Interviewer: What is the target, and where does the antibody meet it?

Designer: It is a bacterial MbtH-like domain-containing protein. The antibody Fv is modelled against a site made of strands, helices and loops. All structures here are predicted, and every outcome comes from comparing computed interfaces, not from measurement.

Interviewer: The target sequence is: MSFDRDDTNFRVLVNHEEQYSLWPDYKSVPGGWRDTGVSGNRAHCLQHIESVWVDMRPRSLREFMQQQAANAPRQ

The starting Fv, numbered sequentially along each chain, is: VH: QVQLVQSGAEVKKPGASVKVSCKAFGYISLNDMIHWVRQAPGQGLEWVGWIILHIGMTKYAQKFQGRVTMTRDTSISTAYMELSRLRSDDTAVYYCARWYYDDDGSLTMVWGQGTMVTVSS VL: DIQMTQSPSSVSASVGDRVTIACRASQDIYNYLNWYQQRPGKAPQLLIYAASRLQSGVPSRFSGSGSGTDFTLTINSLQPEDFATYYCQQLKSYPYTFGGGTKLEIK

The predicted pose of the binder on its target:
């Protein structure tokens, strides 16, 4: 319900895996998420998320993949 | 434990639209993503796009841009894929799939059972 | 689009055999590669992600290797339930393209 309303003010949230979401500003932020300080209507918040969340893989997976690449045979 | 249940088979004429549903059961996080993948009879897999269930953000393969619309209803944890201006080469099984972390921190992918869409004149 | 080429298109093998399936990307995809198993009439199932990491619950007889453009799925000591079609998929760039598949048949 609240995630589709244009008349609701939202906050952009981020978790420790550098994944993003939006949340109605009248609700307390759920555990595991923090307020990024970006807020506004749904369109504003989604535009922000699209601009900053370019690699959607969770941070722990990205770190595993970087470690795996560092261990690959070199020329 | 997450399960995905898709709507039943559809028979459509060219030019029509079809809307396939994918209902998620079990724990759903704020950043859960549903991917849509199709498979024409006797053929391989083709990625259609994804939707983030809670926020409704989408990405479509360019091939489907302008004909596919992915939506969701957060109150019933259901994703939808609608394909318009159907043609015979859209005949395929359409799958939804979810990527999520389970309780031990491992990544898990769960698939719906598939929805056969037949487009015939 | 990044093209994914699987080889062979089919392979016949016996229970207990070791089988190797190859997947080549048309450009560098680093280790952004998944492997899937699809039994006849069933949805695909993830086996391996990030080229080499097994999804929880996948038997250890499956392994994945490679990076860049050349990738391999290996099945040690084939079991009857392993006769299926296998797909690779790149997750480096949209659209997330699949290989054409490799059908593994009982000999």
């Amino acid at each position: 319900m609240s995630f589709d309303r244009d008349d609701t003010n939202f906050r952009v949230l981020v978790n420790h895996e550098e994944q993003y979401s939006l949340w109605p500003d009248y609700k307390s932020v759920p555990g595991g998420w923090r307020d990024t300080g970006v807020s506004g209507n749904r369109a504003h918040c989604l535009q922000h998320i699209e601009s900053v969340w370019v690699d959607m893989r969770p941070r722990s997976l990205r770190e595993f993949m970087q470690q795996q690449a560092a261990n690959a045979p070199r020329q | 434990q997450v399960q995905l249940v898709q709507s039943g088979a559809e028979v459509k004429k060219p030019g029509a639209s079809v809307k396939v549903s994918c209902k998620a059961f079990g724990y759903i996080s704020l950043n859960d993503m549903i991917h849509w993948v199709r498979q024409a009879p006797g053929q391989g897999l083709e990625w259609v796009g994804w939707i983030i269930l809670h926020i409704g953000m989408t990405k479509y393969a360019q091939k489907f841009q302008g004909r596919v619309t992915m939506t969701r209803d957060t109150s019933i944890s259901t994703a939808y894929m609608e394909l318009s201006r159907l043609r015979s080469d859209d005949t395929a099984v359409y799958y939804c799939a979810r990527w999520y972390y389970d309780d031990d921190g491992s990544l898990t992918m769960v698939w719906g059972q598939g929805t056969m869409v037949t487009v015939s004149s | 689009d990044i093209q994914m080429t699987q080889s062979p298109s089919s392979v016949s093998a016996s229970v207990g055999d070791r089988v190797t399936i190859a997947c080549r990307a048309s450009q560098d995809i680093y280790n952004y590669l998944n492997w899937y198993q699809q039994r006849p009439g069933k949805a695909p199932q993830l086996l391996i992600y990030a080229a080499s990491r097994l999804q929880s619950g996948v038997p250890s007889r499956f392994s994945g290797s490679g990076s860049g453009t050349d990738f391999t799925l290996t099945i040690n000591s084939l079991q009857p339930e392993d006769f299926a079609t296998y797909y690779c998929q790149q997750l480096k760039s949209y659209p997330y393209t699949f290989g054409g598949g490799t059908k593994l048949e009982i000999k």

Call the best design so far the parent. Does VH Tyr101→His/VL Asn31→Trp gain or lose affinity against it?

Designer: It loses predicted affinity. In CDR-H3, His101 rests on target Pro58 as the tyrosine does. In CDR-L1, Trp31 touches target Leu61 and Met65 but gives up the asparagine's hydrogen bond to the Met65 backbone. Either mutation could be responsible.

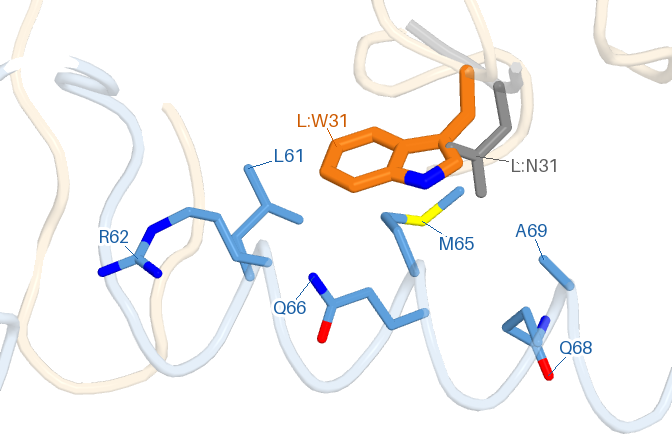
VL Asn31→Trp near target Leu61 and Met65, with the old side chain gray, the new one orange and target residues blue. Throughout, dashed lines are the polar contacts of just the one model drawn; the text goes by what most predictions agree on, which may be fewer bonds.

Interviewer: Does VH Tyr101→Gln make the binder stickier?

Designer: No, it is predicted to be far less sticky. The parent's ring lies on target Pro58, whereas this variant cannot be placed reliably. That suggests an aromatic face against the proline matters.

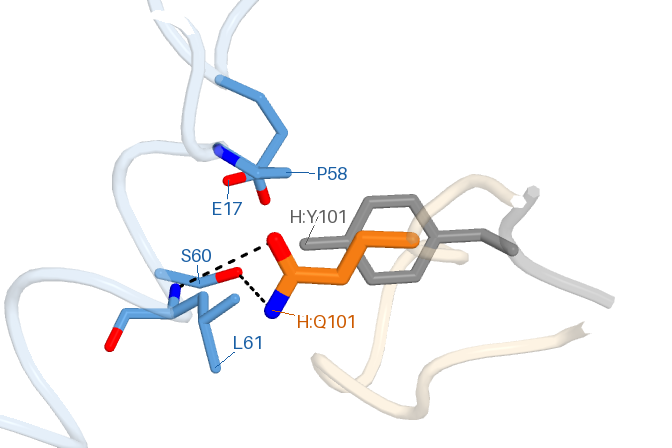
VH Tyr101→Gln near target Pro58 and Leu61.

Interviewer: How does VH Met57→Arg affect the favourability of binding?

Designer: It goes down in the prediction. This CDR-H2 methionine lies against target Ile49 and Glu50. Arginine makes a salt bridge with Glu50, hydrogen-bonds to the target's Trp53 backbone and touches its Met56, but leaves Ile49. The new bonds may not repay the cost of partly burying a charge.

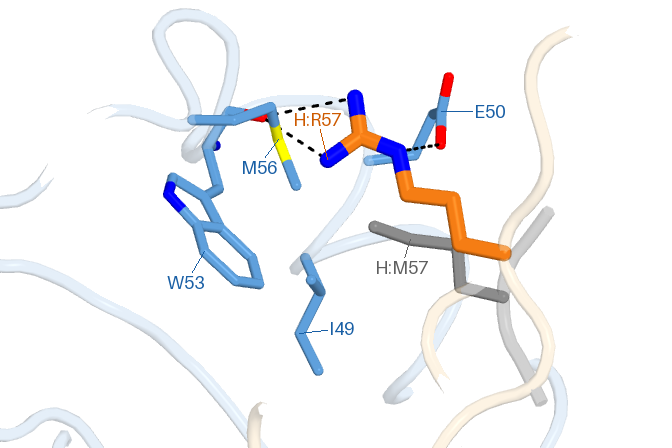
VH Met57→Arg among target Ile49, Glu50, Trp53 and Met56.

Interviewer: Does VH Ile55→Leu/VH Gly105→Phe give the target a stronger partner?

Designer: Yes, a stronger one as modelled, and it becomes the parent. In CDR-H2, Leu55 keeps the isoleucine's packing against target Ser21, Leu22 and Leu46, though a backbone hydrogen bond to Arg42 is absent in this model. In CDR-H3, glycine has no consistent contact, while Phe105 covers target Ser60, Leu61 and Phe64 and makes a backbone hydrogen bond to Ser60. Burying that helical patch plausibly helps, but the mutations come together and contacts also shift elsewhere, so neither gets sole credit.

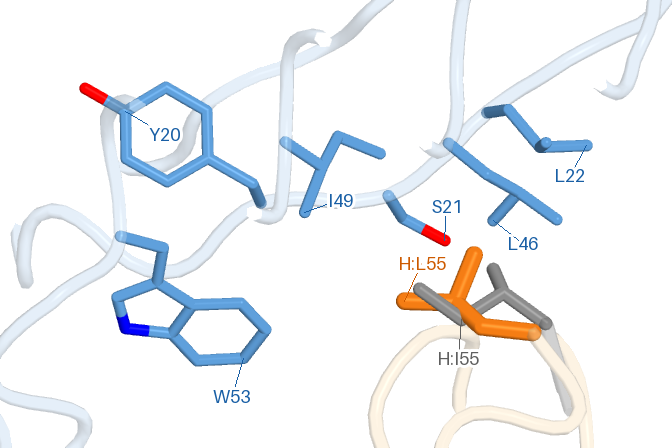
VH Ile55→Leu beside target Ser21, Leu22 and Leu46.

Interviewer: Does VH Tyr101→Trp gain or lose affinity?

Designer: Neither; predicted affinity is about the same, and tyrosine stays. Both rings meet target Pro58 and Leu61, so the larger aromatic seems to do the same job.

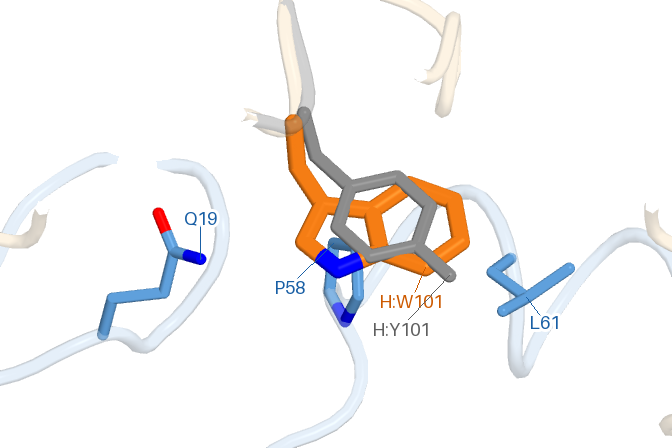
VH Tyr101→Trp beside target Pro58 and Leu61.

Interviewer: Is the binder stickier with VH Tyr100→Arg?

Designer: Yes, it is predicted to be stickier, and Arg100 is carried forward. Neither residue at this CDR-H3 position holds a steady contact with the target. Elsewhere, VH Asn31 gains packing against target Gln19, and VH Leu30 loses a backbone hydrogen bond to target Ser21. These contacts don't explain the gain.

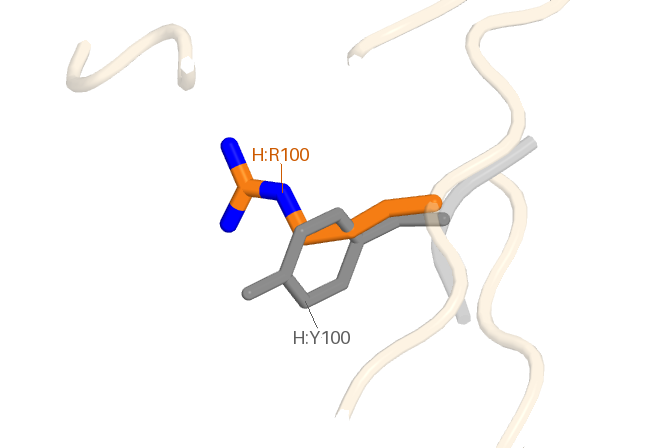
VH Tyr100→Arg, with no target residue close enough to draw.

Interviewer: On this new parent, how does VH Tyr101→Trp affect the favourability of binding?

Designer: It is computed to be essentially unaffected. Tryptophan again matches the tyrosine's contacts with target Pro58 and Leu61, even with arginine next door. The parent stays.

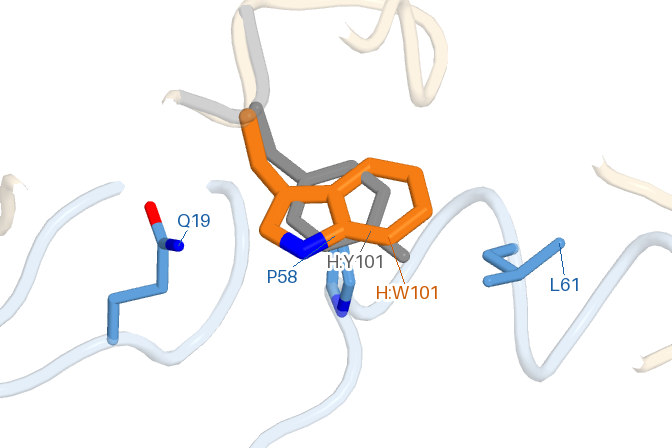
VH Tyr101→Trp near target Gln19, Pro58 and Leu61.

Interviewer: Does VL Asn31→Gly make a stronger partner?

Designer: Yes, the prediction is a stronger partner, and this is the new parent. Asparagine leans on target Met65, which glycine only grazes, and contacts with target Trp33 and Glu17 drop away elsewhere. Lost contacts don't account for a gain; perhaps glycine lets CDR-L1 settle more comfortably.

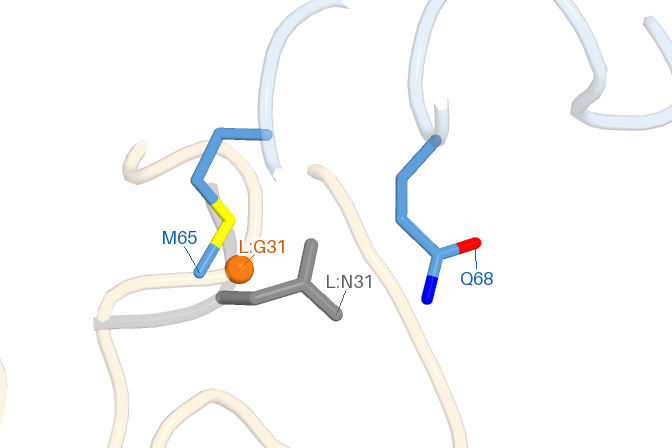
VL Asn31→Gly near target Met65 and Gln68.

Interviewer: Does VL Lys92→Arg gain or lose affinity?

Designer: Neither; modelled affinity is conserved, so lysine stays. Both CDR-L3 residues make a backbone hydrogen bond to target Arg57. Arginine also brings its positive charge close to that residue's, with no evident net cost.

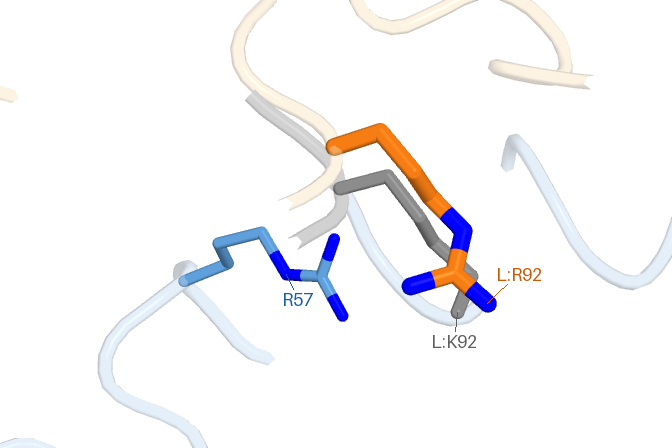
VL Lys92→Arg beside target Arg57.

Interviewer: Does VH Leu55→Asp/VH Phe105→Arg make it stickier?

Designer: No, it is expected to be far less sticky, and no dependable bound arrangement emerges. In the parent, Leu55 sits against target Leu22 and Leu46, and Phe105 against target Leu61 and Phe64. Charges probably suit these greasy patches poorly, though the two effects can't be separated.

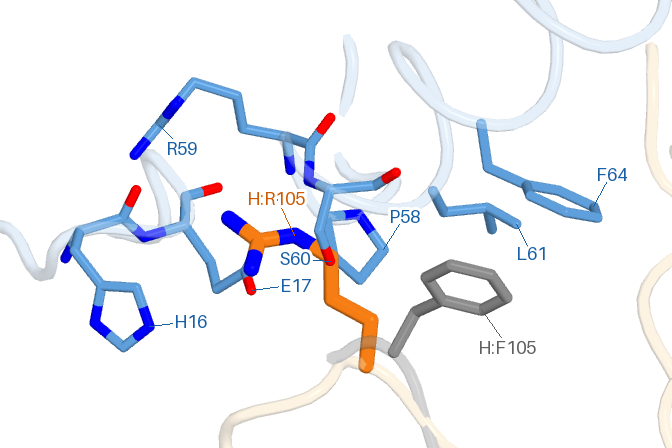
VH Phe105→Arg, with the variant laid onto the parent's pose, near target Ser60, Leu61 and Phe64.

Interviewer: What does VH Met57→Asn do to the favourability of binding?

Designer: It stays about level in the prediction, and methionine is kept. Asparagine gives up packing against target Leu46, Ile49 and Glu50 and merely brushes Met56. That packing appears dispensable, so arginine's earlier loss more likely reflects its own charge or bulk.

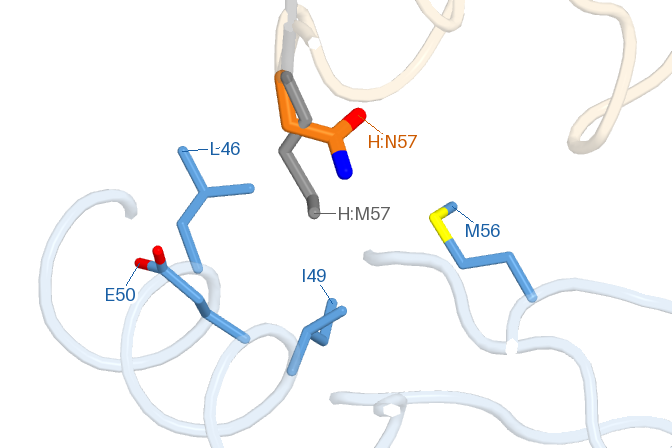
VH Met57→Asn near target Leu46, Ile49, Glu50 and Met56.

Interviewer: Does the target get a stronger partner with VL Leu91→Gly?

Designer: No, an equivalent one as modelled, so the parent stands. This CDR-L3 leucine makes a backbone hydrogen bond to target Arg57, while glycine hardly reaches it. The leucine side chain seems to contribute little.

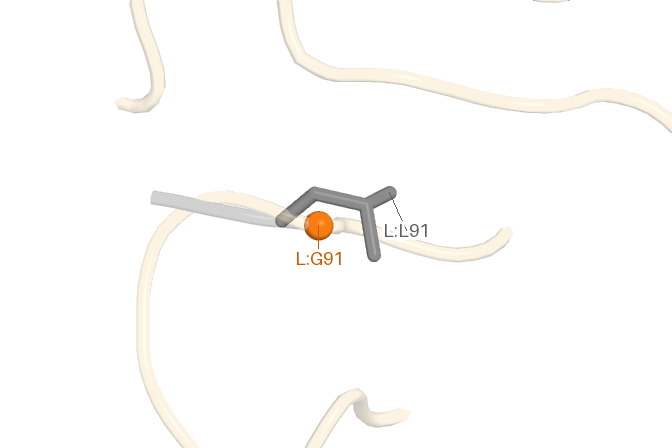
VL Leu91→Gly, with no target residue near enough to show.

Interviewer: Does VH Leu55→Tyr gain or lose affinity?

Designer: It loses predicted affinity, and leucine stays. Tyrosine keeps the packing against target Ser21, Leu22 and Leu46, along with the backbone hydrogen bond to Arg42 that the current parent shows. It even adds contact with target Ile49 and a hydrogen bond to the Tyr20 backbone. The contacts alone don't explain the loss, but a large ring with a polar tip may fit this spot less well.

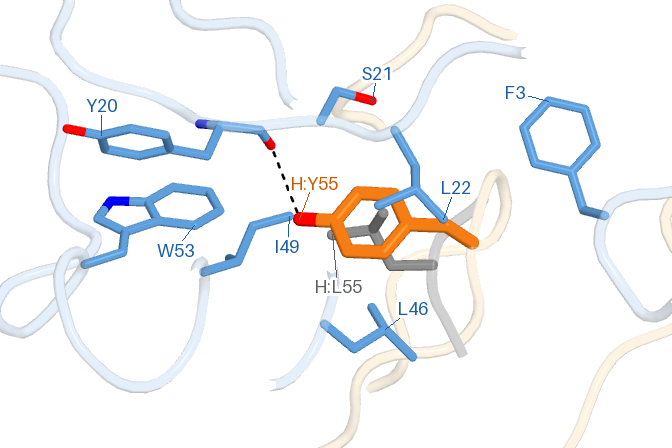
VH Leu55→Tyr among target Tyr20, Leu22, Leu46 and Ile49.

Interviewer: Is VH Phe105→Arg/VL Gly31→Ile stickier than the parent?

Designer: No, it is computed to be less sticky, and neither mutation is kept. Arg105 holds on to target Ser60 and Phe64 but loses Leu61. Ile31 presses against target Phe64 and Met65, where glycine makes almost no contact. Poorer cover of Leu61, renewed bulk in CDR-L1, or both could be the cause.

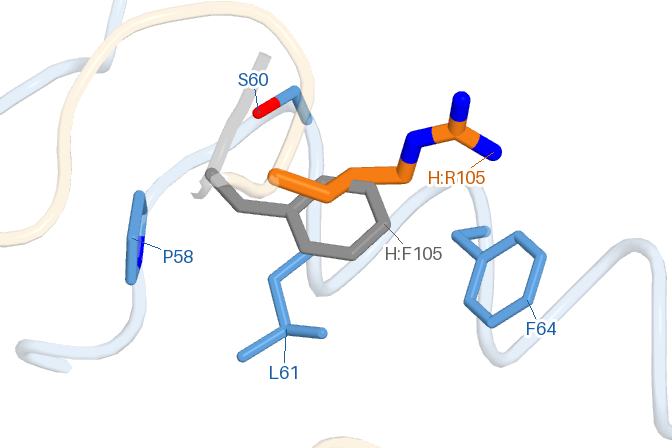
VH Phe105→Arg beside target Ser60, Leu61 and Phe64.

Interviewer: How does the favourability of binding respond to VH Asp103→Tyr?

Designer: It is predicted to be about unchanged, so aspartate stays. In CDR-H3, the aspartate skims target His16 and the tyrosine packs against it, with no apparent benefit.

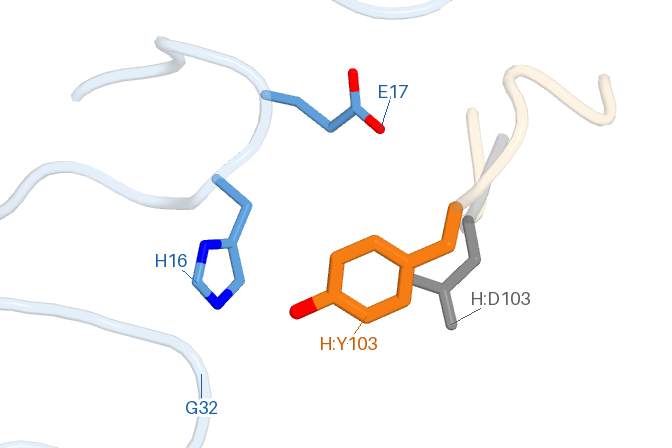
VH Asp103→Tyr near target His16 and Glu17.

Interviewer: Does VL Leu91→Tyr give a stronger partner?

Designer: No, an equivalent one by prediction, and leucine stays. Tyrosine keeps the backbone hydrogen bond to target Arg57 and adds packing there, while VH Tyr101 loses touch with target Leu61. With glycine also tolerated, side-chain size seems unimportant here.

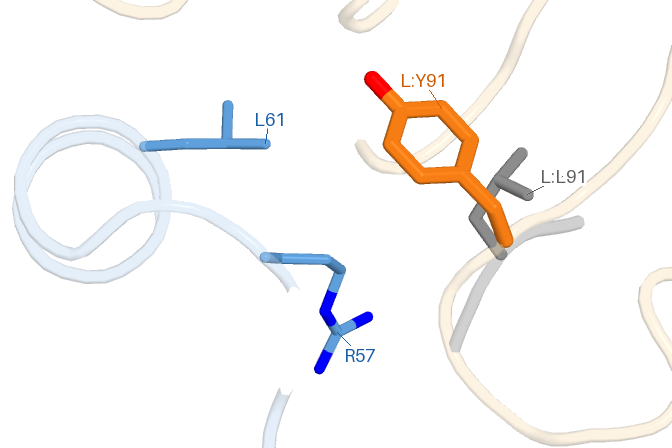
VL Leu91→Tyr near target Arg57 and Leu61.

Interviewer: Which design is best overall?

Designer: The one carrying VH Ile55→Leu/VH Tyr100→Arg/VH Gly105→Phe/VL Asn31→Gly. It is predicted to bind far better than the start, with a confidently modelled interface.

Its sequence is: VH: QVQLVQSGAEVKKPGASVKVSCKAFGYISLNDMIHWVRQAPGQGLEWVGWIILHLGMTKYAQKFQGRVTMTRDTSISTAYMELSRLRSDDTAVYYCARWRYDDDFSLTMVWGQGTMVTVSS VL: DIQMTQSPSSVSASVGDRVTIACRASQDIYGYLNWYQQRPGKAPQLLIYAASRLQSGVPSRFSGSGSGTDFTLTINSLQPEDFATYYCQQLKSYPYTFGGGTKLEIK

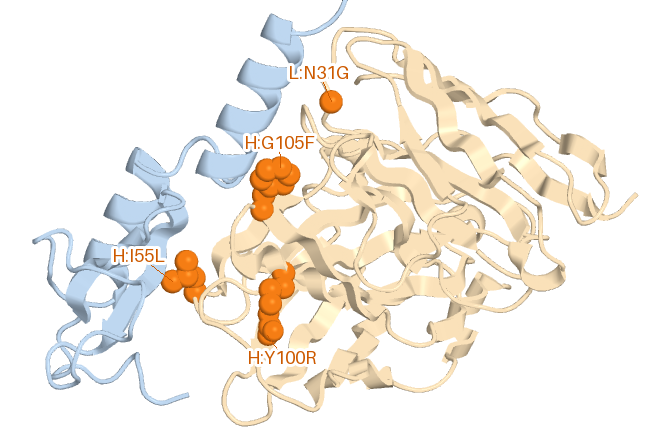
The whole final complex, with the target pale blue, the binder pale orange and side chains that differ from the start as orange spheres.

Interviewer: What does this target want from a binder?

Designer: The predictions favour hydrophobic cover of two regions. In one, VH Leu30 meets target Ser21, Trp23 and Trp33, VH Leu55 meets target Leu22 and Leu46, and VH Trp50 and Ile52 meet target Met56. In the other, VH Tyr101, VH Phe105 and VL Tyr32 spread across the target's Pro58, Leu61, Phe64 and Met65, while VL positions 91 and 92 make backbone hydrogen bonds to target Arg57.

They favour tyrosine or tryptophan at VH 101, and leucine at VH 55 paired with phenylalanine at VH 105. Arginine at VH 100 and glycine at VL 31 each help without adding contacts of their own. They disfavour glutamine at VH 101, tyrosine at VH 55, arginine at VH 57, and charges placed together at VH 55 and 105. Extra contacts alone are a poor guide: the predictions favour side chains whose size and polarity suit the patch they cover.